Substitutions in an antibody Fv against a TfoX N-terminal domain protein

A methionine, the first of an adjacent pair set between arginines, was the most distinctive residue of the site on the target, a TfoX N-terminal domain-containing protein from Micrococcales. Structures and binding effects alike were computed, not measured, each outcome reflecting how a predicted interface was rated.

Target sequence: MTEPDPAELFEDVVEALTAQGARSGRMMGRPMLSIGGRMLACLDDGVLGVRLGAGSAEHTAALALPDSALFSPGRSRRQFRDWVALAPTAGEHWVPYAEAALRRLTA

Starting Fv: VH: QVQLLESGAVLARPGTSVKISCKASGFDFYDYQMHWVKQRPGQGLEWIGGNALEFGMTMYDPKFQGRVTITADTSTSTVFMELSSLRSEDTAVYYCARAYHSFPLYWGQGTLVTVSS VL: DIQMTQSPSSLSASVGDRVTITCKASQDIKNLLSWYQQKPEKAPKSLIYYGDELYDGVPSRFSGSGSGTDYTLTISSLQPEDFATYYCLQAQSAPQTFGGGTKVEIK

Computed backbone of the complex, before any changes:
Amino acid sequence: MTEPDPAELFEDVVEALTAQGARSGRMMGRPMLSIGGRMLACLDDGVLGVRLGAGSAEHTAALALPDSALFSPGRSRRQFRDWVALAPTAGEHWVPYAEAALRRLTA
Amino acid sequence: QVQLLESGAVLARPGTSVKISCKASGFDFYDYQMHWVKQRPGQGLEWIGGNALEFGMTMYDPKFQGRVTITADTSTSTVFMELSSLRSEDTAVYYCARAYHSFPLYWGQGTLVTVSS
Amino acid sequence: DIQMTQSPSSLSASVGDRVTITCKASQDIKNLLSWYQQKPEKAPKSLIYYGDELYDGVPSRFSGSGSGTDYTLTISSLQPEDFATYYCLQAQSAPQTFGGGTKVEIK
Repeated sequence: MTEPDPAELFEDVVEALTAQGARSGRMMGRPMLSIGGRMLACLDDGVLGVRLGAGSAEHTAALALPDSALFSPGRSRRQFRDWVALAPTAGEHWVPYAEAALRRLTA
Repeated sequence: QVQLLESGAVLARPGTSVKISCKASGFDFYDYQMHWVKQRPGQGLEWIGGNALEFGMTMYDPKFQGRVTITADTSTSTVFMELSSLRSEDTAVYYCARAYHSFPLYWGQGTLVTVSS
Repeated sequence: DIQMTQSPSSLSASVGDRVTITCKASQDIKNLLSWYQQKPEKAPKSLIYYGDELYDGVPSRFSGSGSGTDYTLTISSLQPEDFATYYCLQAQSAPQTFGGGTKVEIK
């Protein structure tokens, strides 16, 4: 039985999204994906933050997944309502939701 | 039109603090990273630190750790860099920049800080 | 920290010359490399990102190439307005680090 490795899961996200025009980069030292210069996903401490937009169907659905939460790296957070943190245990959802974030920024 | 407008030049004494502002307009403040870059007279560019406001992340070059604080005021779309315990080698121009992907792209005009005894 | 060794530190050239500036990173920076032009008393101007992509409005005589640790900025036919200092910047690792600069002077 193979335990989900967040780094390997993120590499799958990178591969899928860069095929669609997203770019790999860094956000204050964390692996990140961006499109048109704007941030859309980030790997932080083993979870995937995805920019789904508060009020969207994808945002609501992603928050309903097990172990998901609003993306909040660190304790004193101010504004993260648009971003959802996906756990590695929901690894099969990482690519689909990252693609939803990409579509939202390219629409 | 993307614009970054920095606060005016500062003349400061050693041991005091300075807080420089960088007011952003023409873009969604939460989409992009912000950077701060130092340039001493006649010298090269030196990255100080930056922030990703959406996540509340900040990062500083260790050479400045403990003396530099980057904050933001979202209601005014303004980023601040505060430098404490000023020394003569802090005399420099300080630039803010907005990122494109991970790279500084749009630059403020620079703020000259002069530290004199 | 990733060290960026930029060479040469200065060069003299004539209008119309082909100019080549190199940056060498102490480790693989995965094309997370940008180039900047700076004139005295002015803010830097952004030229190239991701090693070889020109920002809008940058003249096509500027080009970037390289991968891994070795990157090159080329000016195919030097113009009077190109006399300036050039810097590379790596964005693969925090802290980001600039090369030492290359001053391009008129001969």

Numbering is sequential along each chain, not by an antibody scheme. Binder residues are marked heavy or light, and all others belong to the target. Each mutant was made from the running best, initially the starting Fv, and compared with it.

Mutant 1. Light p.Tyr50Arg + light p.Ala91Phe was predicted to bind far more weakly. Light Tyr50 had rested against Arg23 and hydrogen-bonded to the Ser24 backbone, while light Ala91 had only grazed Arg26. The mutant could not be placed reliably, so repulsion from Arg23 and crowding near Arg26 remained conjectures.

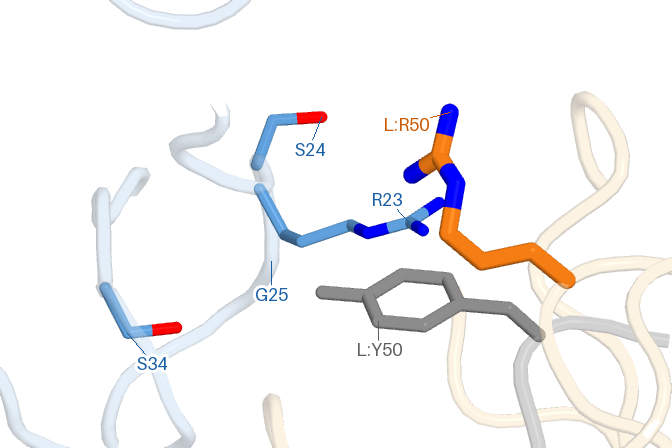
Light p.Tyr50Arg near Arg23 and Ser24, with the old side chain gray, the new one orange and target residues blue. Each close-up shows one of several predicted models, with close polar atoms joined by dashes; the text goes by what most predictions agree on, which may be fewer bonds.

Mutant 2. Heavy p.Met57Leu + light p.Tyr50Thr came out behind in the prediction. Heavy Leu57 kept the methionine's contact with Met27 but exchanged Arg30 and Asp44 for Pro73. Light Thr50 hardly reached Arg23 and lacked the bond to Ser24, suggesting that it was too short to replace tyrosine.

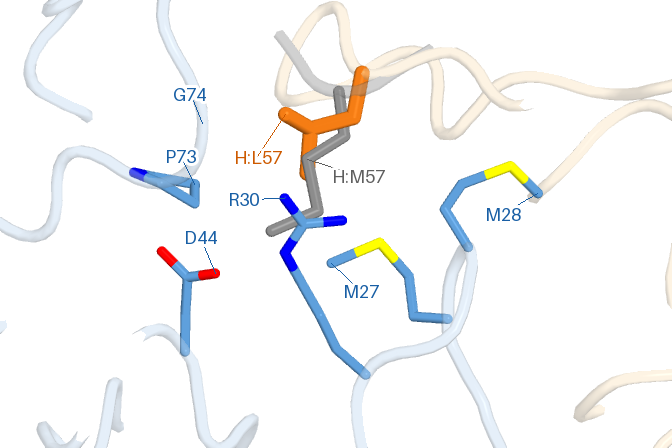
Heavy p.Met57Leu with target Met27, Arg30, Asp44 and Pro73.

Mutant 3. With heavy p.Glu54Ser + heavy p.Tyr100Gln, predicted affinity fell sharply. Heavy Ser54 removed a negative charge near Asp82 and replaced packing against Trp83 with a backbone hydrogen bond. Heavy Gln100 kept Gly37 but lost Gly36, and heavy His101 stopped packing against Ser34 and Ile35. The looser fit may have outweighed any electrostatic relief.

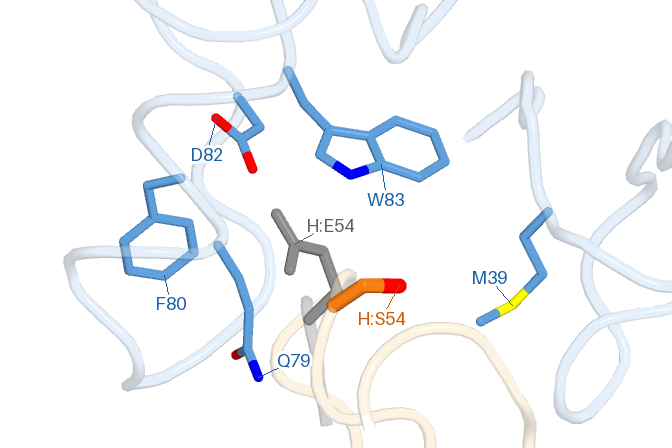
Heavy p.Glu54Ser beside target Asp82 and Trp83.

Mutant 4. Heavy p.Tyr30Leu + light p.Tyr50Ser was expected to reduce affinity. Heavy position 30 gave up only a marginal contact with Met39. Light Ser50, like threonine, lost the Ser24 bond and most of the contact with Arg23, which seemed the likelier cost.

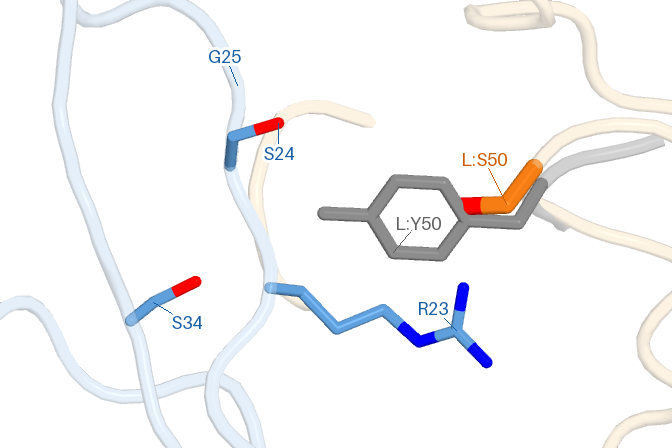
Light p.Tyr50Ser with target Arg23 and Ser24.

Mutant 5. Heavy p.Gly50Tyr + light p.Glu53Tyr came out far behind in the prediction. Heavy Gly50 had lain just within reach of Met28, and light Glu53 had formed a salt bridge with Arg23. No dependable complex emerged, although a neutral tyrosine could not have preserved that charge pair.

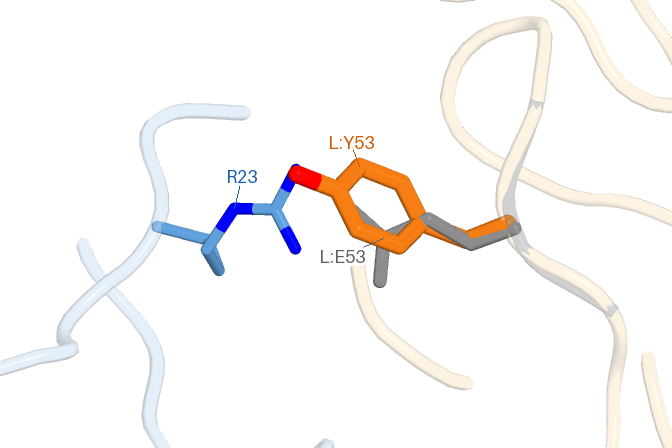
Light p.Glu53Tyr, laid onto the earlier design's pose, beside target Arg23.

Mutant 6. Heavy p.Gly50Val + heavy p.Ser102Asp was predicted to bind much worse. Heavy Ser102 had hydrogen-bonded to the Arg26 backbone. Aspartate would bring a charge there without a hydroxyl donor, and valine would add bulk near Met28, but the modelled arrangement was too uncertain to confirm either explanation.

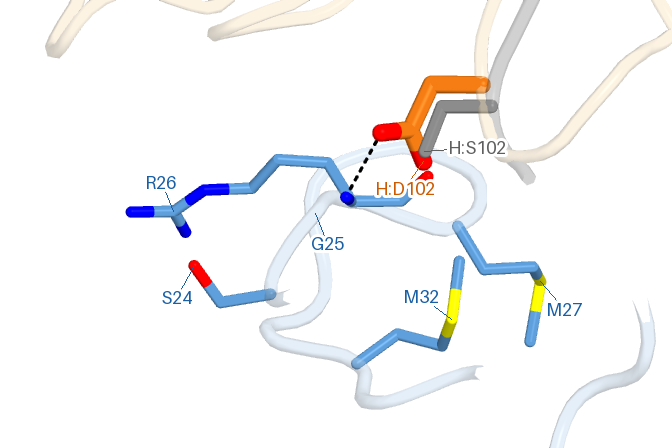
Heavy p.Ser102Asp with target Gly25, Arg26 and Met27.

Mutant 7. For heavy p.Tyr32Ile + heavy p.Gly50Tyr, predicted affinity fell steeply. Heavy Ile32 lost the tyrosine's contacts with Gly37 and Arg38. Heavy Tyr50 packed against Met28 and bonded to its backbone, but heavy Gln33 lost its hold on Met27 and Met28. The new ring appeared to displace an existing interaction.

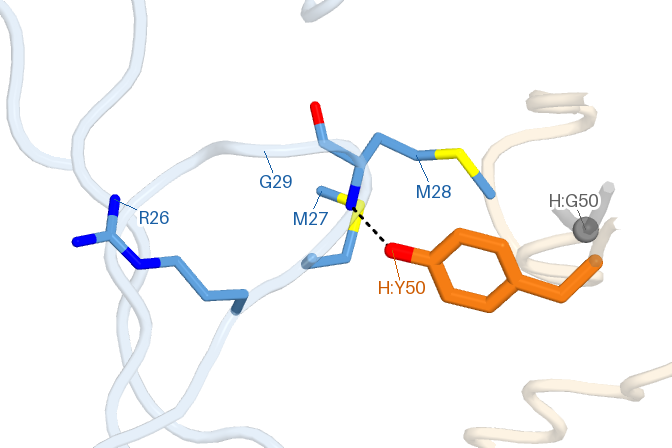
Heavy p.Gly50Tyr near target Met27 and Met28.

Mutant 8. Heavy p.Asn51Phe + heavy p.Glu54Trp was predicted to bind more weakly. Heavy Phe51, like the asparagine, merely brushed Met28. Heavy Trp54 removed the charge near Asp82 and lay against Arg51 as well as Trp83. These apparent gains did not explain the result, though heavy Gln33 lost its bond to the Met28 backbone.

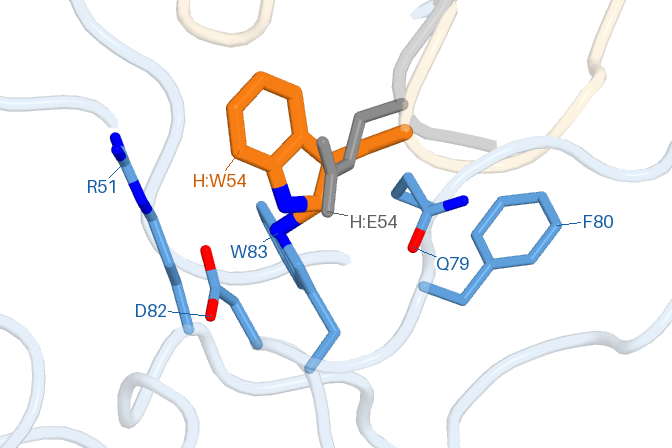
Heavy p.Glu54Trp with target Arg51, Asp82 and Trp83.

Mutant 9. Heavy p.Tyr32Phe + heavy p.Glu54Met came out ahead in the prediction and became the running best. Heavy Met54 kept Trp83, added Met39 and carried no charge to oppose Asp82, while heavy Phe55 gained Phe80. Heavy Phe32 retained Gly37 but not Arg38, and heavy His101 lost its hydrogen bonding to Gly37. A flexible, nonpolar methionine plausibly suited this patch better than serine or tryptophan, although neither substitution was tested alone.

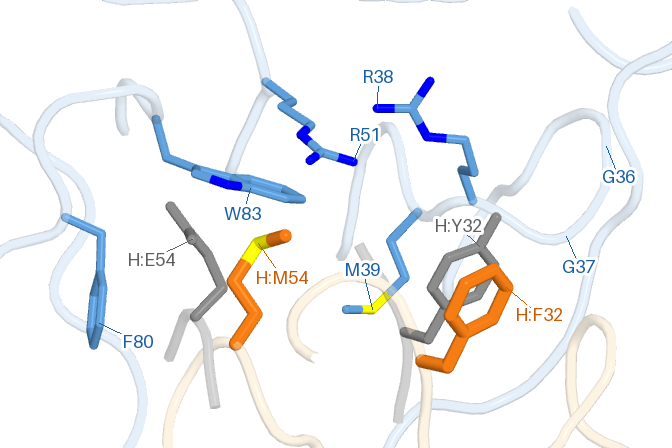
Heavy p.Tyr32Phe + heavy p.Glu54Met with target Gly37, Arg38, Met39 and Trp83.

Mutant 10. With heavy p.Asp31Glu + light p.Ser93Gly, predicted affinity rose, and both were carried forward. Heavy Glu31 formed salt bridges with Arg38 and Arg51, as the aspartate had in the running best. Light position 93 made no lasting contact before or after. The contacts thus left the gain unexplained; longer reach or greater loop flexibility may have contributed.

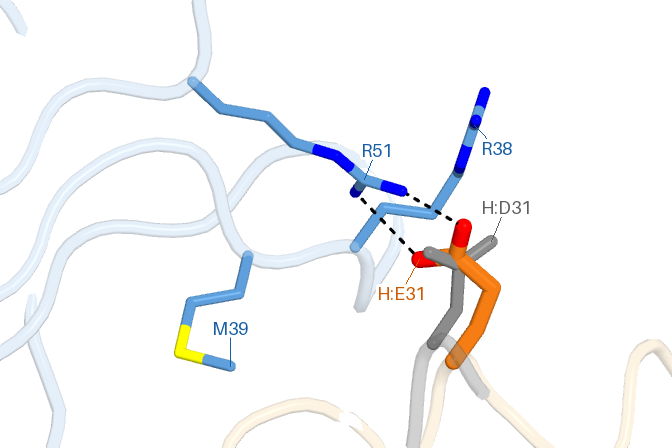
Heavy p.Asp31Glu with target Arg38, Met39 and Arg51.

Mutant 11. Heavy p.Gly50Pro + light p.Tyr50Asn was expected to reduce affinity greatly. Heavy Pro50 pressed against Met28, but heavy Gln33 lost that residue and its bond to the Arg26 backbone. Light Asn50 scarcely touched Arg23 and did not bond to Ser24. Both changes echoed earlier losses at these positions.

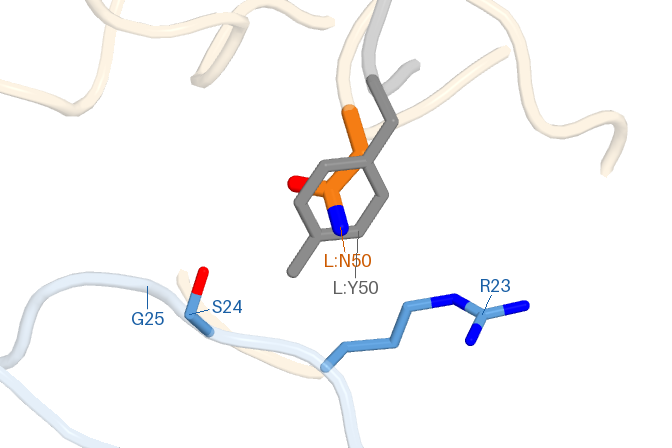
Light p.Tyr50Asn near target Arg23, Ser24 and Gly25.

Mutant 12. Light p.Ala91Val + light p.Gln92Tyr was predicted to bind more tightly, making it the running best. Light Gln92 had held Arg26 only through a backbone hydrogen bond. Light Tyr92 kept this and added packing and side-chain hydrogen bonding, as suits a phenol ring beside arginine. Light Val91 stayed at the margin of Arg26, so the tyrosine was the likelier, though unproven, contributor.

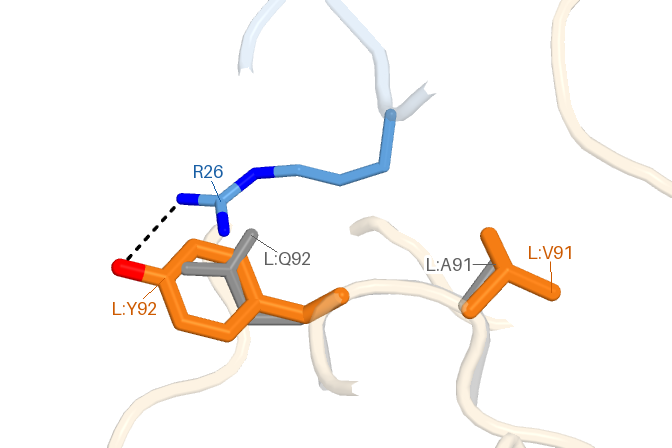
Light p.Ala91Val + light p.Gln92Tyr beside target Arg26.

Mutant 13. Light p.Leu32Thr + light p.Ala94Gln was predicted to bind worse. Light Gln94 reached Met28 and Gly29, where alanine had only skimmed Gly29, but light Thr32 lost the leucine's contact with Gly25. Covering that glycine may have mattered more than the added contacts.

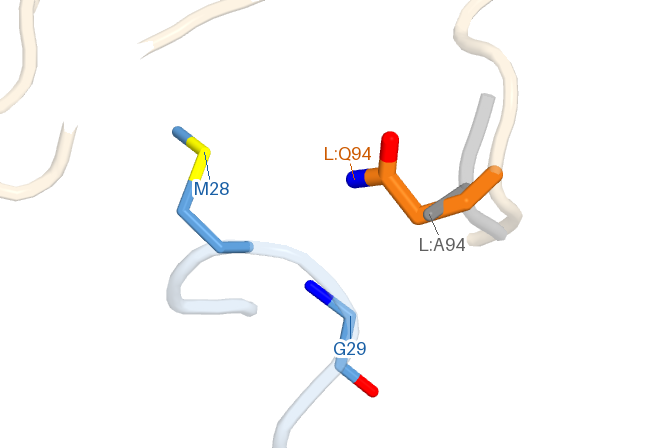
Light p.Ala94Gln with target Met28 and Gly29.

Mutant 14. With light p.Leu32Phe + light p.Glu53Asp, predicted affinity fell. Light Phe32 spread from Gly25 onto Ser24 and Arg26, and light Asp53 preserved the salt bridge with Arg23. However, light Tyr92 lost its side-chain bond to Arg26, and heavy Tyr100 lost Gly36. The larger ring may have disturbed its neighbours.

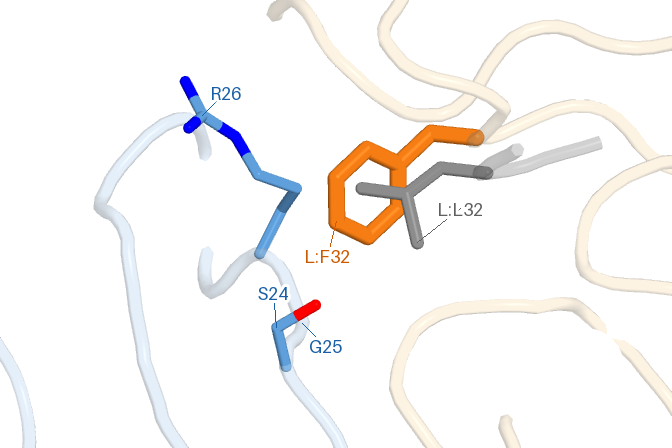
Light p.Leu32Phe with target Ser24, Gly25 and Arg26.

Mutant 15. Heavy p.Gly56Glu + light p.Leu32Phe came out far behind in the prediction. Light Phe32 here touched only Gly25, as leucine had. Heavy position 56, previously out of steady contact, met Gly74 and hydrogen-bonded to Arg75 and Ser76. Meanwhile heavy Phe32 lost Gly37, heavy Met54 lost Arg51 and heavy Phe55 lost Met39, suggesting a shift toward the new contacts at the expense of established ones.

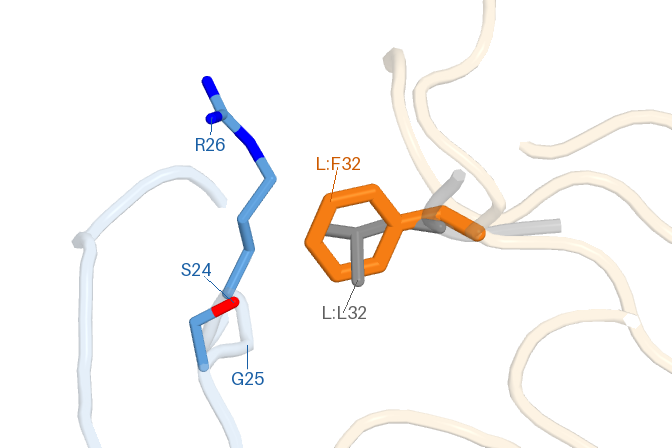
Light p.Leu32Phe in this mutant, near target Ser24, Gly25 and Arg26.

Mutant 12 was the overall best and was predicted to bind far better than the starting Fv. It carried heavy p.Asp31Glu + heavy p.Tyr32Phe + heavy p.Glu54Met + light p.Ala91Val + light p.Gln92Tyr + light p.Ser93Gly, and its interface was modelled with confidence.

Final Fv: VH: QVQLLESGAVLARPGTSVKISCKASGFDFYEFQMHWVKQRPGQGLEWIGGNALMFGMTMYDPKFQGRVTITADTSTSTVFMELSSLRSEDTAVYYCARAYHSFPLYWGQGTLVTVSS VL: DIQMTQSPSSLSASVGDRVTITCKASQDIKNLLSWYQQKPEKAPKSLIYYGDELYDGVPSRFSGSGSGTDYTLTISSLQPEDFATYYCLQVYGAPQTFGGGTKVEIK

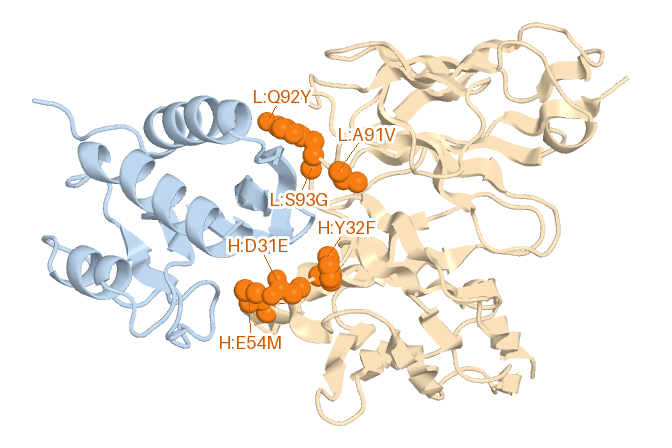
The final complex, with the target pale blue, the binder pale orange and side chains differing from the start as orange spheres.

The predictions favored a nonpolar centre bordered by acidic and aromatic partners for the target's arginines, though paired substitutions left each positional preference an inference. Heavy Met54, heavy Phe55, heavy Met57 and heavy Met59 covered the surface formed by Met27, Met28, Met39 and Trp83. Heavy Glu31 paired with Arg38 and Arg51, light Glu53 and light Tyr50 with Arg23, and light Tyr92 with Arg26. Polar heavy Gln33, heavy His101 and heavy Ser102 bonded to the target's backbone, while rings at heavy 32 and heavy 100 and leucine at light 32 covered its glycines.

The predictions disfavored replacing light Tyr50, light Leu32 or light Glu53, or the glycines at heavy 50 and heavy 56. They also tended to go against new contacts gained at the cost of the established grip on Arg23 through Met28 and Gly36 through Met39.